Q: The target is a lipocalin/cytosolic fatty-acid binding domain-containing protein from Pecora: MKVLVLSLLLGLVCDAQEADDQKTLSQLSGKWRTVYIASTRPEKIAEDGPFRAHVRYLVFDGEQGTVDFYFYVKLNGEWVAKHVTGQKTENNTYVVEYEGENKFEVIYASDTVLVVSVVNKDKNKKCGEIQLAGIFVKVNDIEEKALEIFKELLKLKGIEEKYIVNFFKGGDCPPCA

The starting antibody Fv, with VH and VL each numbered sequentially, is: VH: QVQLQQSRAELARPGASVKMSCKASGYTSTNDIMQWVKQRPGQALEWIGYINLNKGTTKNNQKFKDKATLTADKSSSTAYMQLSSLTSDDSAVYYCARRVHAPEYWGQGTTLTVSS VL: DIVLTQSPAILSVTPGDSVSLSCRASQSVSEFLHWYQQRSHESPRLLITYTFFLPSGIPSRFSGNGSGTDFTLNINSVETEDFGMYFCQQSTRFPYTFGGGTKLEIK

The predicted pose of the binder on its target:
């Protein structure tokens, strides 16, 4: 099942409207794996960066208006399991506390792919807003449409493609058990 | 750093009511759910329900619909559970626990003894 | 209500043994199956959430697998602190329900 979610920049993803507009985000819950993350602050997604998040499971709860992220990050050379919860503010938009305040948005969704946008306000308060974007998948395949939307999202956020981190080509893997 | 502090043990007579509390500290919440769970001695856990601490909305196990009333004080991050029309079957340890689906943080439990 | 049936009820082992605990649901719970450890006189402790995810602080000797109705908690090389009760819990439907538990005890 495809769920296509529109951002505030609807003109850039017009074809996204052919999916079911009324799909609940709760249908997106399940096993997900990070494929790509990109950021205006590459150090945040580099080795030992707090936003180099190896996603494992996402839960969207429509009744409570929440999203739960279950992921791993490598911090100071050690893998750390993380669980954070976001609260829904508007359709497809959540406020999440993690390394400061985050606005998390689902830009595009299908049965197998999520394209997401994050705007982070760092806990340090000195850095201003940090732009991030990512792709999560359920299977080892990325729809061409999702990749196109992701690249357009990067242009809108001012993120150069050379700063995309590819999680499938890295050799470093969090603990499976 | 989440901590859940539950109120002290209660001794009550059949037919009475008791109100117990669970205070959350150590975080700014993006997960507003406080769950309540019953455990009789030597027995499995039973889910009573939960309350959203910010919205005040509840979800209750039908088994406890007329037994347990869940309330909250948002300003103090405290959840309350009132048990009414007590019987010996209500003697148990009652836990509060934080997060929907699978609570990660548990209080220490409040023991209720209903004795004639 | 979804009934969770745990087996065996009691499992007696020597430290160092590897064990598997079973939880079977009366209808599909997808992957919304969670495992708790409860030692004597303690509150439950979440060991595994969503079938296989280990929260921070849970030793890697614990693992989980399954989907739908049949789920397993594995403990590789049981340590002395692992003895106690183990419960499964589902969260796919209200009311949330728990299994009857497996007592892991020293042989």
């Amino acid at each position: 099942m495809k769920v296509l979610v529109l951002s505030l920049l609807l003109g850039l993803v017009c074809d996204a409207q052919e999916a079911d507009d009324q799909k609940t985000l709760s249908q997106l819950s399940g096993k997900w794996r990070t494929v790509y993350i990109a950021s205006t602050r590459p150090e945040k997604i580099a080795e030992d960066g707090p936003f180099r998040a190896h996603v494992r499971y996402l839960v969207f709860d429509g009744e409570q208006g929440t999203v739960d992220f279950y992921f791993y990050v490598k911090l100071n050379g050690e893998w750390v399991a993380k669980h954070v919860t976001g609260q829904k503010t508007e359709n497809n938009t959540y406020v999440v506390e993690y390394e400061g305040e985050n606005k998390f948005e689902v830009i595009y969704a299908s049965d197998t792919v999520l394209v997401v946008s994050v705007v982070n306000k760092d806990k340090n308060k000195k850095c201003g807003e940090i732009q991030l974007a990512g792709i999560f998948v359920k299977v080892n395949d990325i729809e061409e449409k999702a990749l196109e939307i992701f690249k357009e999202l990067l242009k809108l956020k001012g993120i150069e493609e050379k700063y995309i981190v590819n999680f499938f080509k890295g050799g470093d893997c969090p603990p499976c058990a | 750093q989440v901590q859940l502090q539950q109120s002290r043990a209660e001794l009550a007579r059949p037919g009475a009511s008791v109100k117990m509390s669970c205070k959350a500290s150590g975080y700014t919440s993006t997960n507003d759910i406080m769950q309540w769970v019953k455990q009789r001695p030597g027995q499995a856990l039973e889910w009573i329900g939960y309350i959203n601490l910010n919205k005040g909305t509840t979800k209750n196990n039908q088994k406890f619909k007329d037994k347990a009333t869940l309330t909250a004080d948002k300003s103090s991050s405290t959840a309350y559970m009132q048990l009414s029309s007590l019987t010996s079957d209500d003697s148990a340890v009652y836990y509060c626990a934080r997060r929907v689906h699978a609570p990660e943080y548990w209080g220490q439990g409040t023991t209720l003894t209903v004795s004639s | 209500d979804i009934v969770l049936t745990q087996s065996p009820a009691i499992l007696s082992v020597t430290p160092g043994d590897s064990v598997s605990l079973s939880c079977r649901a009366s209808q599909s719970v997808s992957e919304f199956l969670h495992w708790y450890q409860q030692r004597s006189h303690e509150s439950p402790r979440l060991l595994i959430t969503y079938t296989f995810f280990l929260p921070s602080g849970i030793p890697s000797r614990f693992s989980g697998n399954g989907s739908g109705t049949d789920f397993t908690l594995n403990i590789n090389s049981v340590e002395t602190e692992d003895f106690g009760m183990y419960f499964c819990q589902q969260s796919t439907r209200f009311p949330y329900t728990f299994g009857g538990g497996t007592k892991l005890e020293i042989k």

A: All structures and binding changes here are computed predictions, not observations.

Q: What does mutating VH isoleucine 33 to serine do? In CDR-H1, Ile33 rests against the target's Gln64.

A: It is predicted to boost binding, and this design becomes the parent. Ser33 hydrogen-bonds to Gln64, and VH Val100 now packs there too. A small hydroxyl probably suits that exposed amide better than a hydrocarbon does.

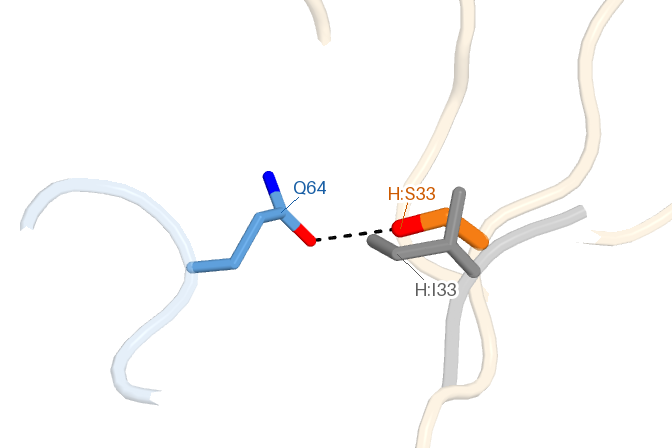
VH isoleucine 33 to serine beside target Gln64, with the old side chain gray, the new one orange and target residues blue. In every panel, a dashed line is a polar contact in that particular model; the text goes by what most predictions agree on, which may be fewer bonds.

Q: What about VL phenylalanine 94 to tyrosine, in CDR-L3? Phe94 only grazes the target's Glu63.

A: It scores level with the parent and is not kept. Tyr94 hydrogen-bonds to Glu63, but an exposed bond may gain little over bonding to water.

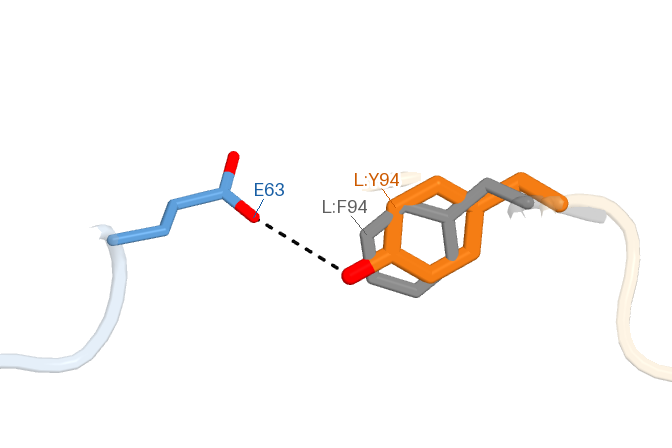
VL phenylalanine 94 to tyrosine, with target Glu63.

Q: In CDR-H1, VH Thr30 hydrogen-bonds to the backbone of target Thr85 and, through its own backbone, to Gln87. How does threonine 30 to asparagine fare?

A: The mutation is predicted to be harmless but no help, so the parent stays. Asn30 keeps only the Gln87 bond, suggesting the one to Thr85 is dispensable.

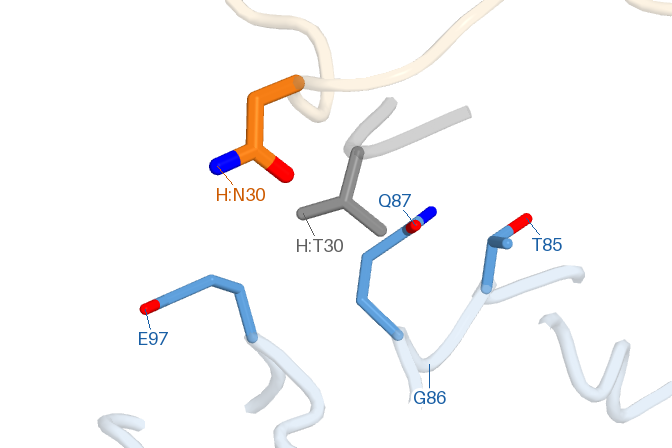
VH threonine 30 to asparagine, with target Thr85, Gly86, Gln87 and Glu97.

Q: VL Phe53, in CDR-L2, lies against the target's Arg56, Tyr70, Phe71, Tyr72 and Ala81. What happens with phenylalanine 53 to tyrosine?

A: It is predicted to diminish binding sharply and is dropped. No reliable bound arrangement emerges, so the cause is uncertain. This largely nonpolar patch may offer a hydroxyl neither room nor a partner.

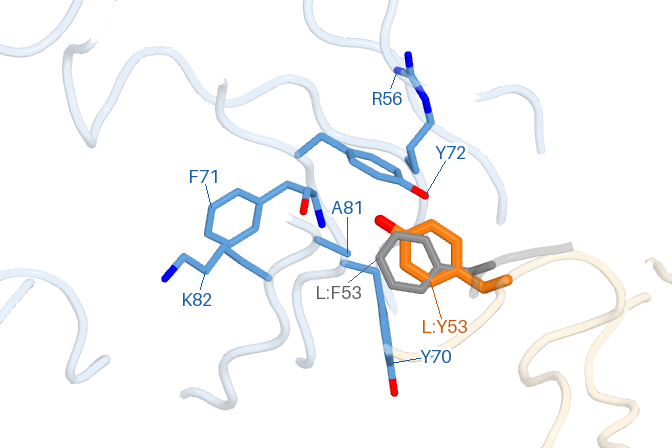
VL phenylalanine 53 to tyrosine, with target Arg56, Tyr70, Phe71, Tyr72 and Ala81.

Q: The next step pairs VH asparagine 54 to tyrosine with VL glutamate 31 to aspartate. Asn54, in CDR-H2, has no stable contact. Glu31, in CDR-L1, packs on target Lys31 and Tyr57, with a salt bridge to the lysine and a hydrogen bond to the tyrosine.

A: The pair is predicted to be helpful, and both enter the parent. Tyr54 finds no lasting contact at this stage, while the shorter Asp31 retains only the packing on Tyr57. These contacts don't explain the gain, and neither mutation can be credited alone.

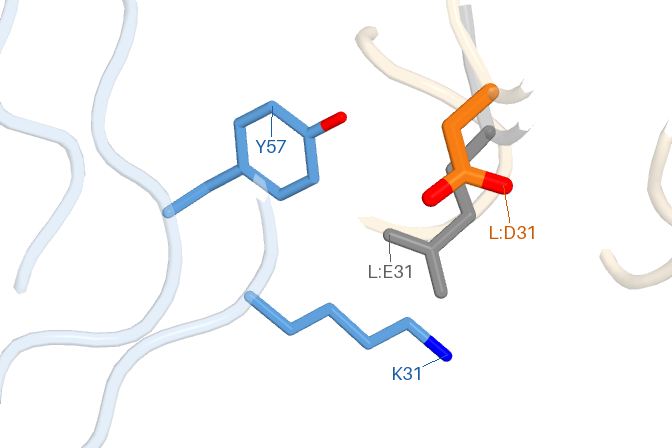
VL glutamate 31 to aspartate, with target Lys31 and Tyr57.

Q: And VH valine 100 to asparagine, in CDR-H3, where Val100 leans on target Gln64?

A: This scores far above the parent and replaces it. Asn100 hydrogen-bonds to the target's Thr66 and Asp68, and VH Asn31 settles against Thr85 and Gly86, bonding to the Thr85 backbone. VH Tyr50 loses its hydrogen bond to Gln64, and VH Arg99 its salt bridge to Asp68. An amide both donates and accepts hydrogen bonds, which likely suits this polar surface better than valine.

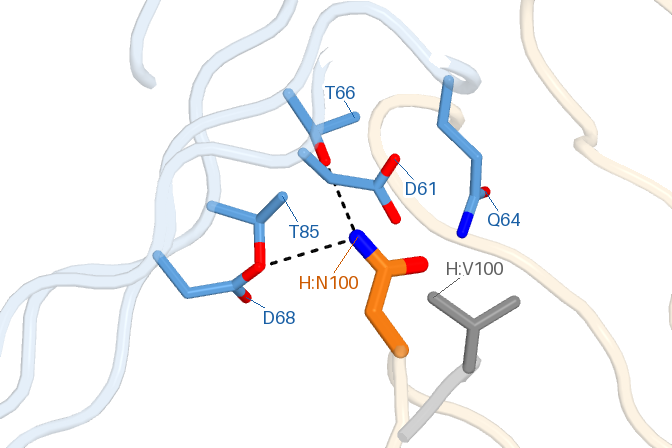
VH valine 100 to asparagine, with target Gln64, Thr66, Asp68 and Thr85.

Q: VH Asn52, in CDR-H2, hydrogen-bonds to target Gln64. What comes of asparagine 52 to glutamate?

A: It is predicted to be very harmful and is discarded. Glu52 hardly reaches Gln64, the antibody shifts, and VH Asn31 and Asp32 lose contacts around target Thr85, Gly86 and Val95. The lost amide bond may have helped seat the neighboring loop.

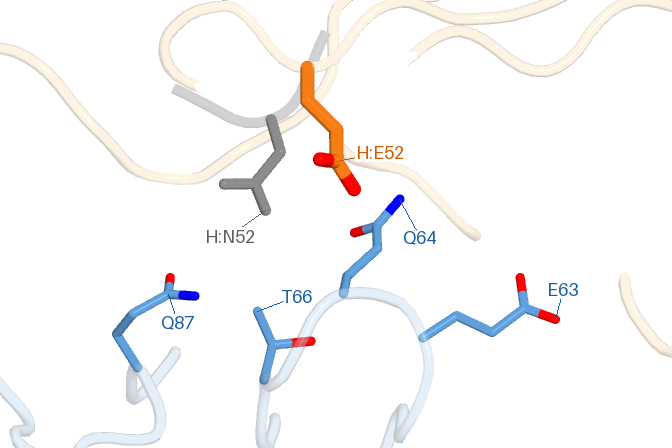
VH asparagine 52 to glutamate, with target Glu63, Gln64, Thr66 and Gln87.

Q: How about VL proline 55 to arginine? Pro55, in CDR-L2, just brushes target Ala81.

A: It scores below the parent, which stands. Arg55 packs on target Tyr70, but VL Phe52 loses contact with Tyr57 and VL Phe53 with Ala81. Proline's rigidity may help position those rings.

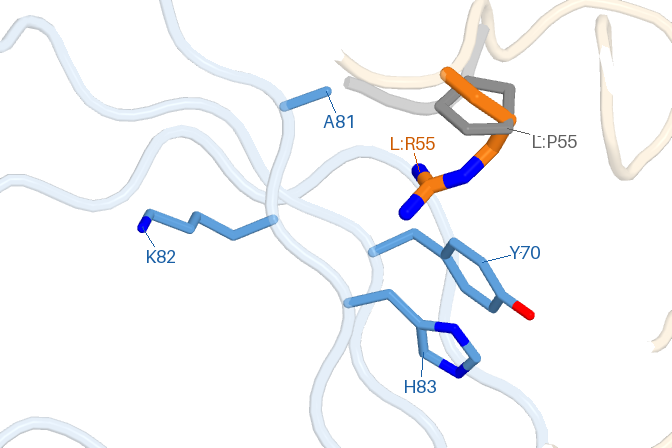
VL proline 55 to arginine, with target Tyr70, Ala81, Lys82 and His83.

Q: VL Thr49, a framework residue, sits against target Tyr70. What does threonine 49 to valine do?

A: Predicted binding is essentially unchanged, and Thr49 stays. The similarly shaped valine packs on Tyr70 too, so the hydroxyl seems unimportant.

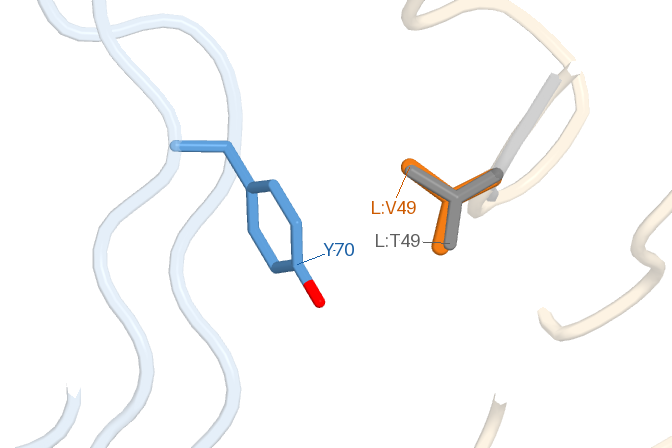
VL threonine 49 to valine, with target Tyr70.

Q: What if VH tyrosine 50 to arginine accompanies VL threonine 49 to isoleucine? Tyr50, in CDR-H2, packs on target Gln64, and Thr49 on Tyr70.

A: Together they are predicted to diminish binding greatly, and neither is kept. Both positions retain their packing, Arg50 adds a salt bridge to target Asp61, and VH Arg99 bonds to Thr85, but VH Asn31 loses its bond to the Val95 backbone. Confining a charge may be costly, or isoleucine may be too bulky; this step cannot separate the two.

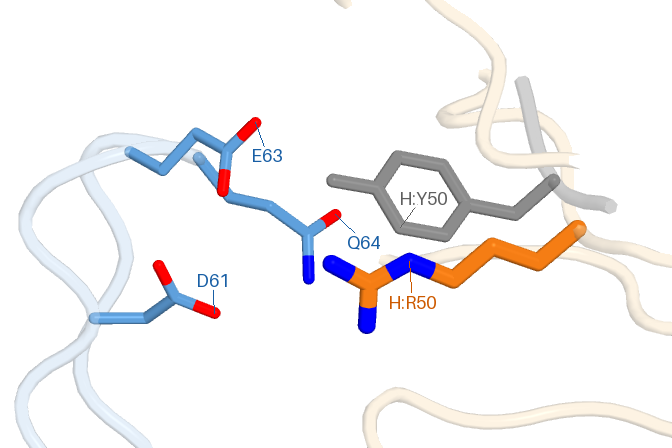
VH tyrosine 50 to arginine, with target Asp61, Glu63 and Gln64.

Q: Another step combines VH glutamate 104 to threonine with VL tyrosine 50 to methionine. Glu104, in CDR-H3, hydrogen-bonds to target His83, while Tyr50, in CDR-L2, covers Tyr57, Val59 and Tyr70.

A: The combination is predicted to be harmful and is set aside. Thr104 scarcely contacts His83. Met50 keeps the same neighbors and bonds to Tyr57 through its backbone. The lost histidine bond, the missing aromatic ring or both could be responsible.

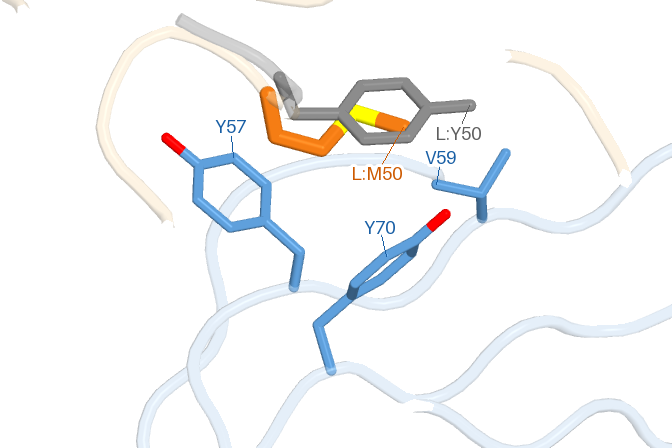
VL tyrosine 50 to methionine, with target Tyr57, Val59 and Tyr70.

Q: What about VH arginine 99 to tyrosine with VL leucine 54 to phenylalanine? Arg99, in CDR-H3, packs on target His83 and bonds to its backbone. Leu54, in CDR-L2, skims Tyr72 and Ala81.

A: The design scores far below the parent, so both are dropped. Tyr99 keeps the packing but not the bond, and Phe54 remains peripheral. VH Asn31 loses contacts along target Thr85 to Gln87, while VH Thr30 gains some at Thr85, Val96 and Glu97. Losing arginine's bond may unsettle this region, though either mutation could contribute.

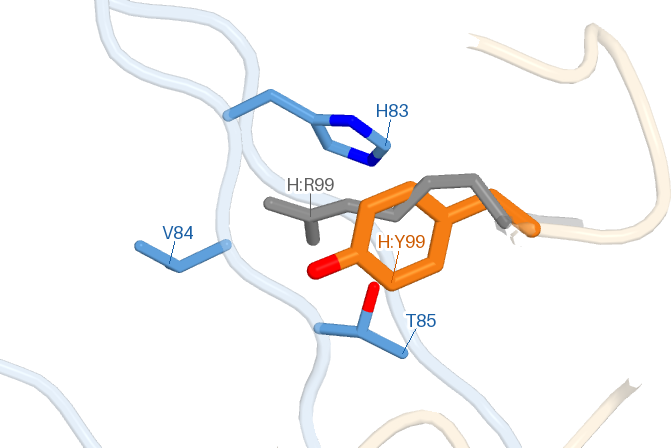
VH arginine 99 to tyrosine, with target His83, Val84 and Thr85.

Q: How does VL phenylalanine 94 to tyrosine fare on the current parent? Phe94 still only grazes target Glu63.

A: Again it is predicted to be harmless, without benefit, and is not adopted. Tyr94 now merely brushes target Asp61, Glu63 and Gln64, consistent with a marginal position.

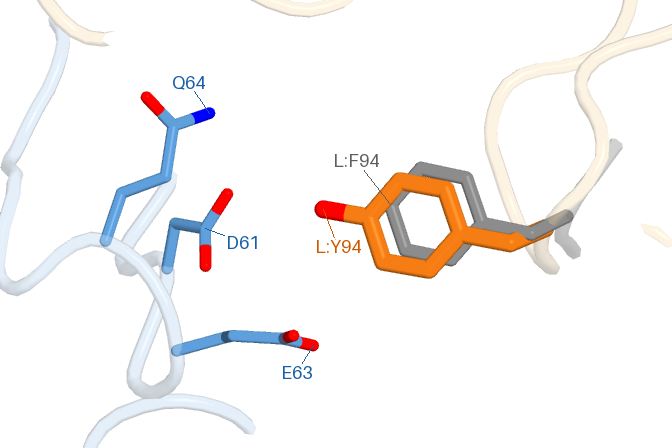
VL phenylalanine 94 to tyrosine, with target Asp61, Glu63 and Gln64.

Q: And VH asparagine 52 to valine, at the residue that hydrogen-bonds to target Gln64?

A: It is predicted to diminish binding severely, and the parent stays. Val52 makes no stable contact. VH Asp32 leaves target Thr85, VH Lys55 loses its bond to the Gln64 backbone, and VH Asn100 its bond to Asp68. With charged and nonpolar replacements both faring poorly, asparagine's amide probably organizes these surrounding contacts.

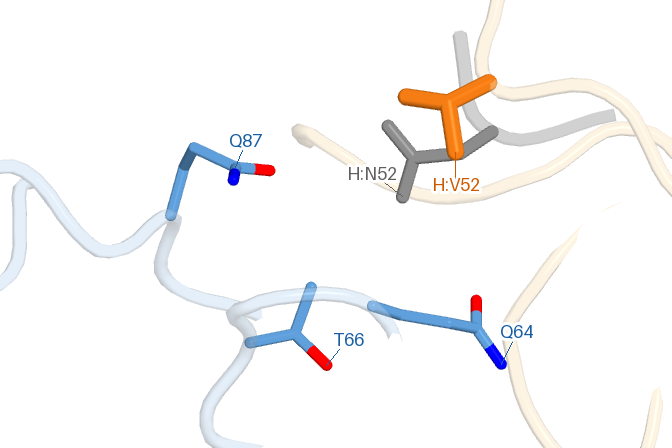
VH asparagine 52 to valine, with target Gln64, Thr66 and Gln87.

Q: Which design is best overall?

A: The one carrying VH Ser33, Tyr54 and Asn100 with VL Asp31. It scores far above the start, with a confidently predicted interface in which VH Tyr54 packs on target Gln87: VH: QVQLQQSRAELARPGASVKMSCKASGYTSTNDSMQWVKQRPGQALEWIGYINLYKGTTKNNQKFKDKATLTADKSSSTAYMQLSSLTSDDSAVYYCARRNHAPEYWGQGTTLTVSS VL: DIVLTQSPAILSVTPGDSVSLSCRASQSVSDFLHWYQQRSHESPRLLITYTFFLPSGIPSRFSGNGSGTDFTLNINSVETEDFGMYFCQQSTRFPYTFGGGTKLEIK

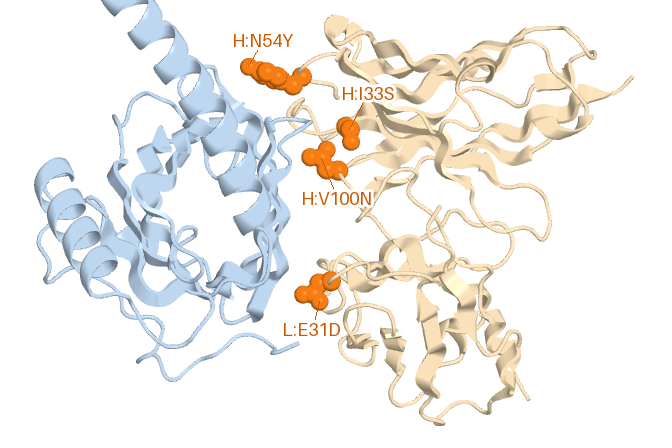
The final complex, target pale blue and binder pale orange, with side chains that differ from the start as orange spheres.

Q: What does this target want from a binder?

A: Around the target's Gln64, Thr66 and Asp68, the predictions favor small, neutral hydrogen-bonding side chains: VH Ser33, Asn52 and Asn100. VH Asn31 follows the strand from Thr85 to Gln87, while VH Arg99 and Glu104 hold His83, although those two are only changed in paired mutations.

Against the target's Tyr57, Val59, Tyr70 and Tyr72, the favored design presents the aromatic rings of VL Tyr50, Phe52 and Phe53, with VL Pro55 nearby. VH 30, VL 49 and VL 94 tolerate the conservative single mutations tried.

The predictions argue against a hydroxyl on VL Phe53, glutamate or valine at VH 52, and arginine at VL 55. They also discourage chasing a new salt bridge or exposed hydrogen bond without checking which neighboring contacts survive.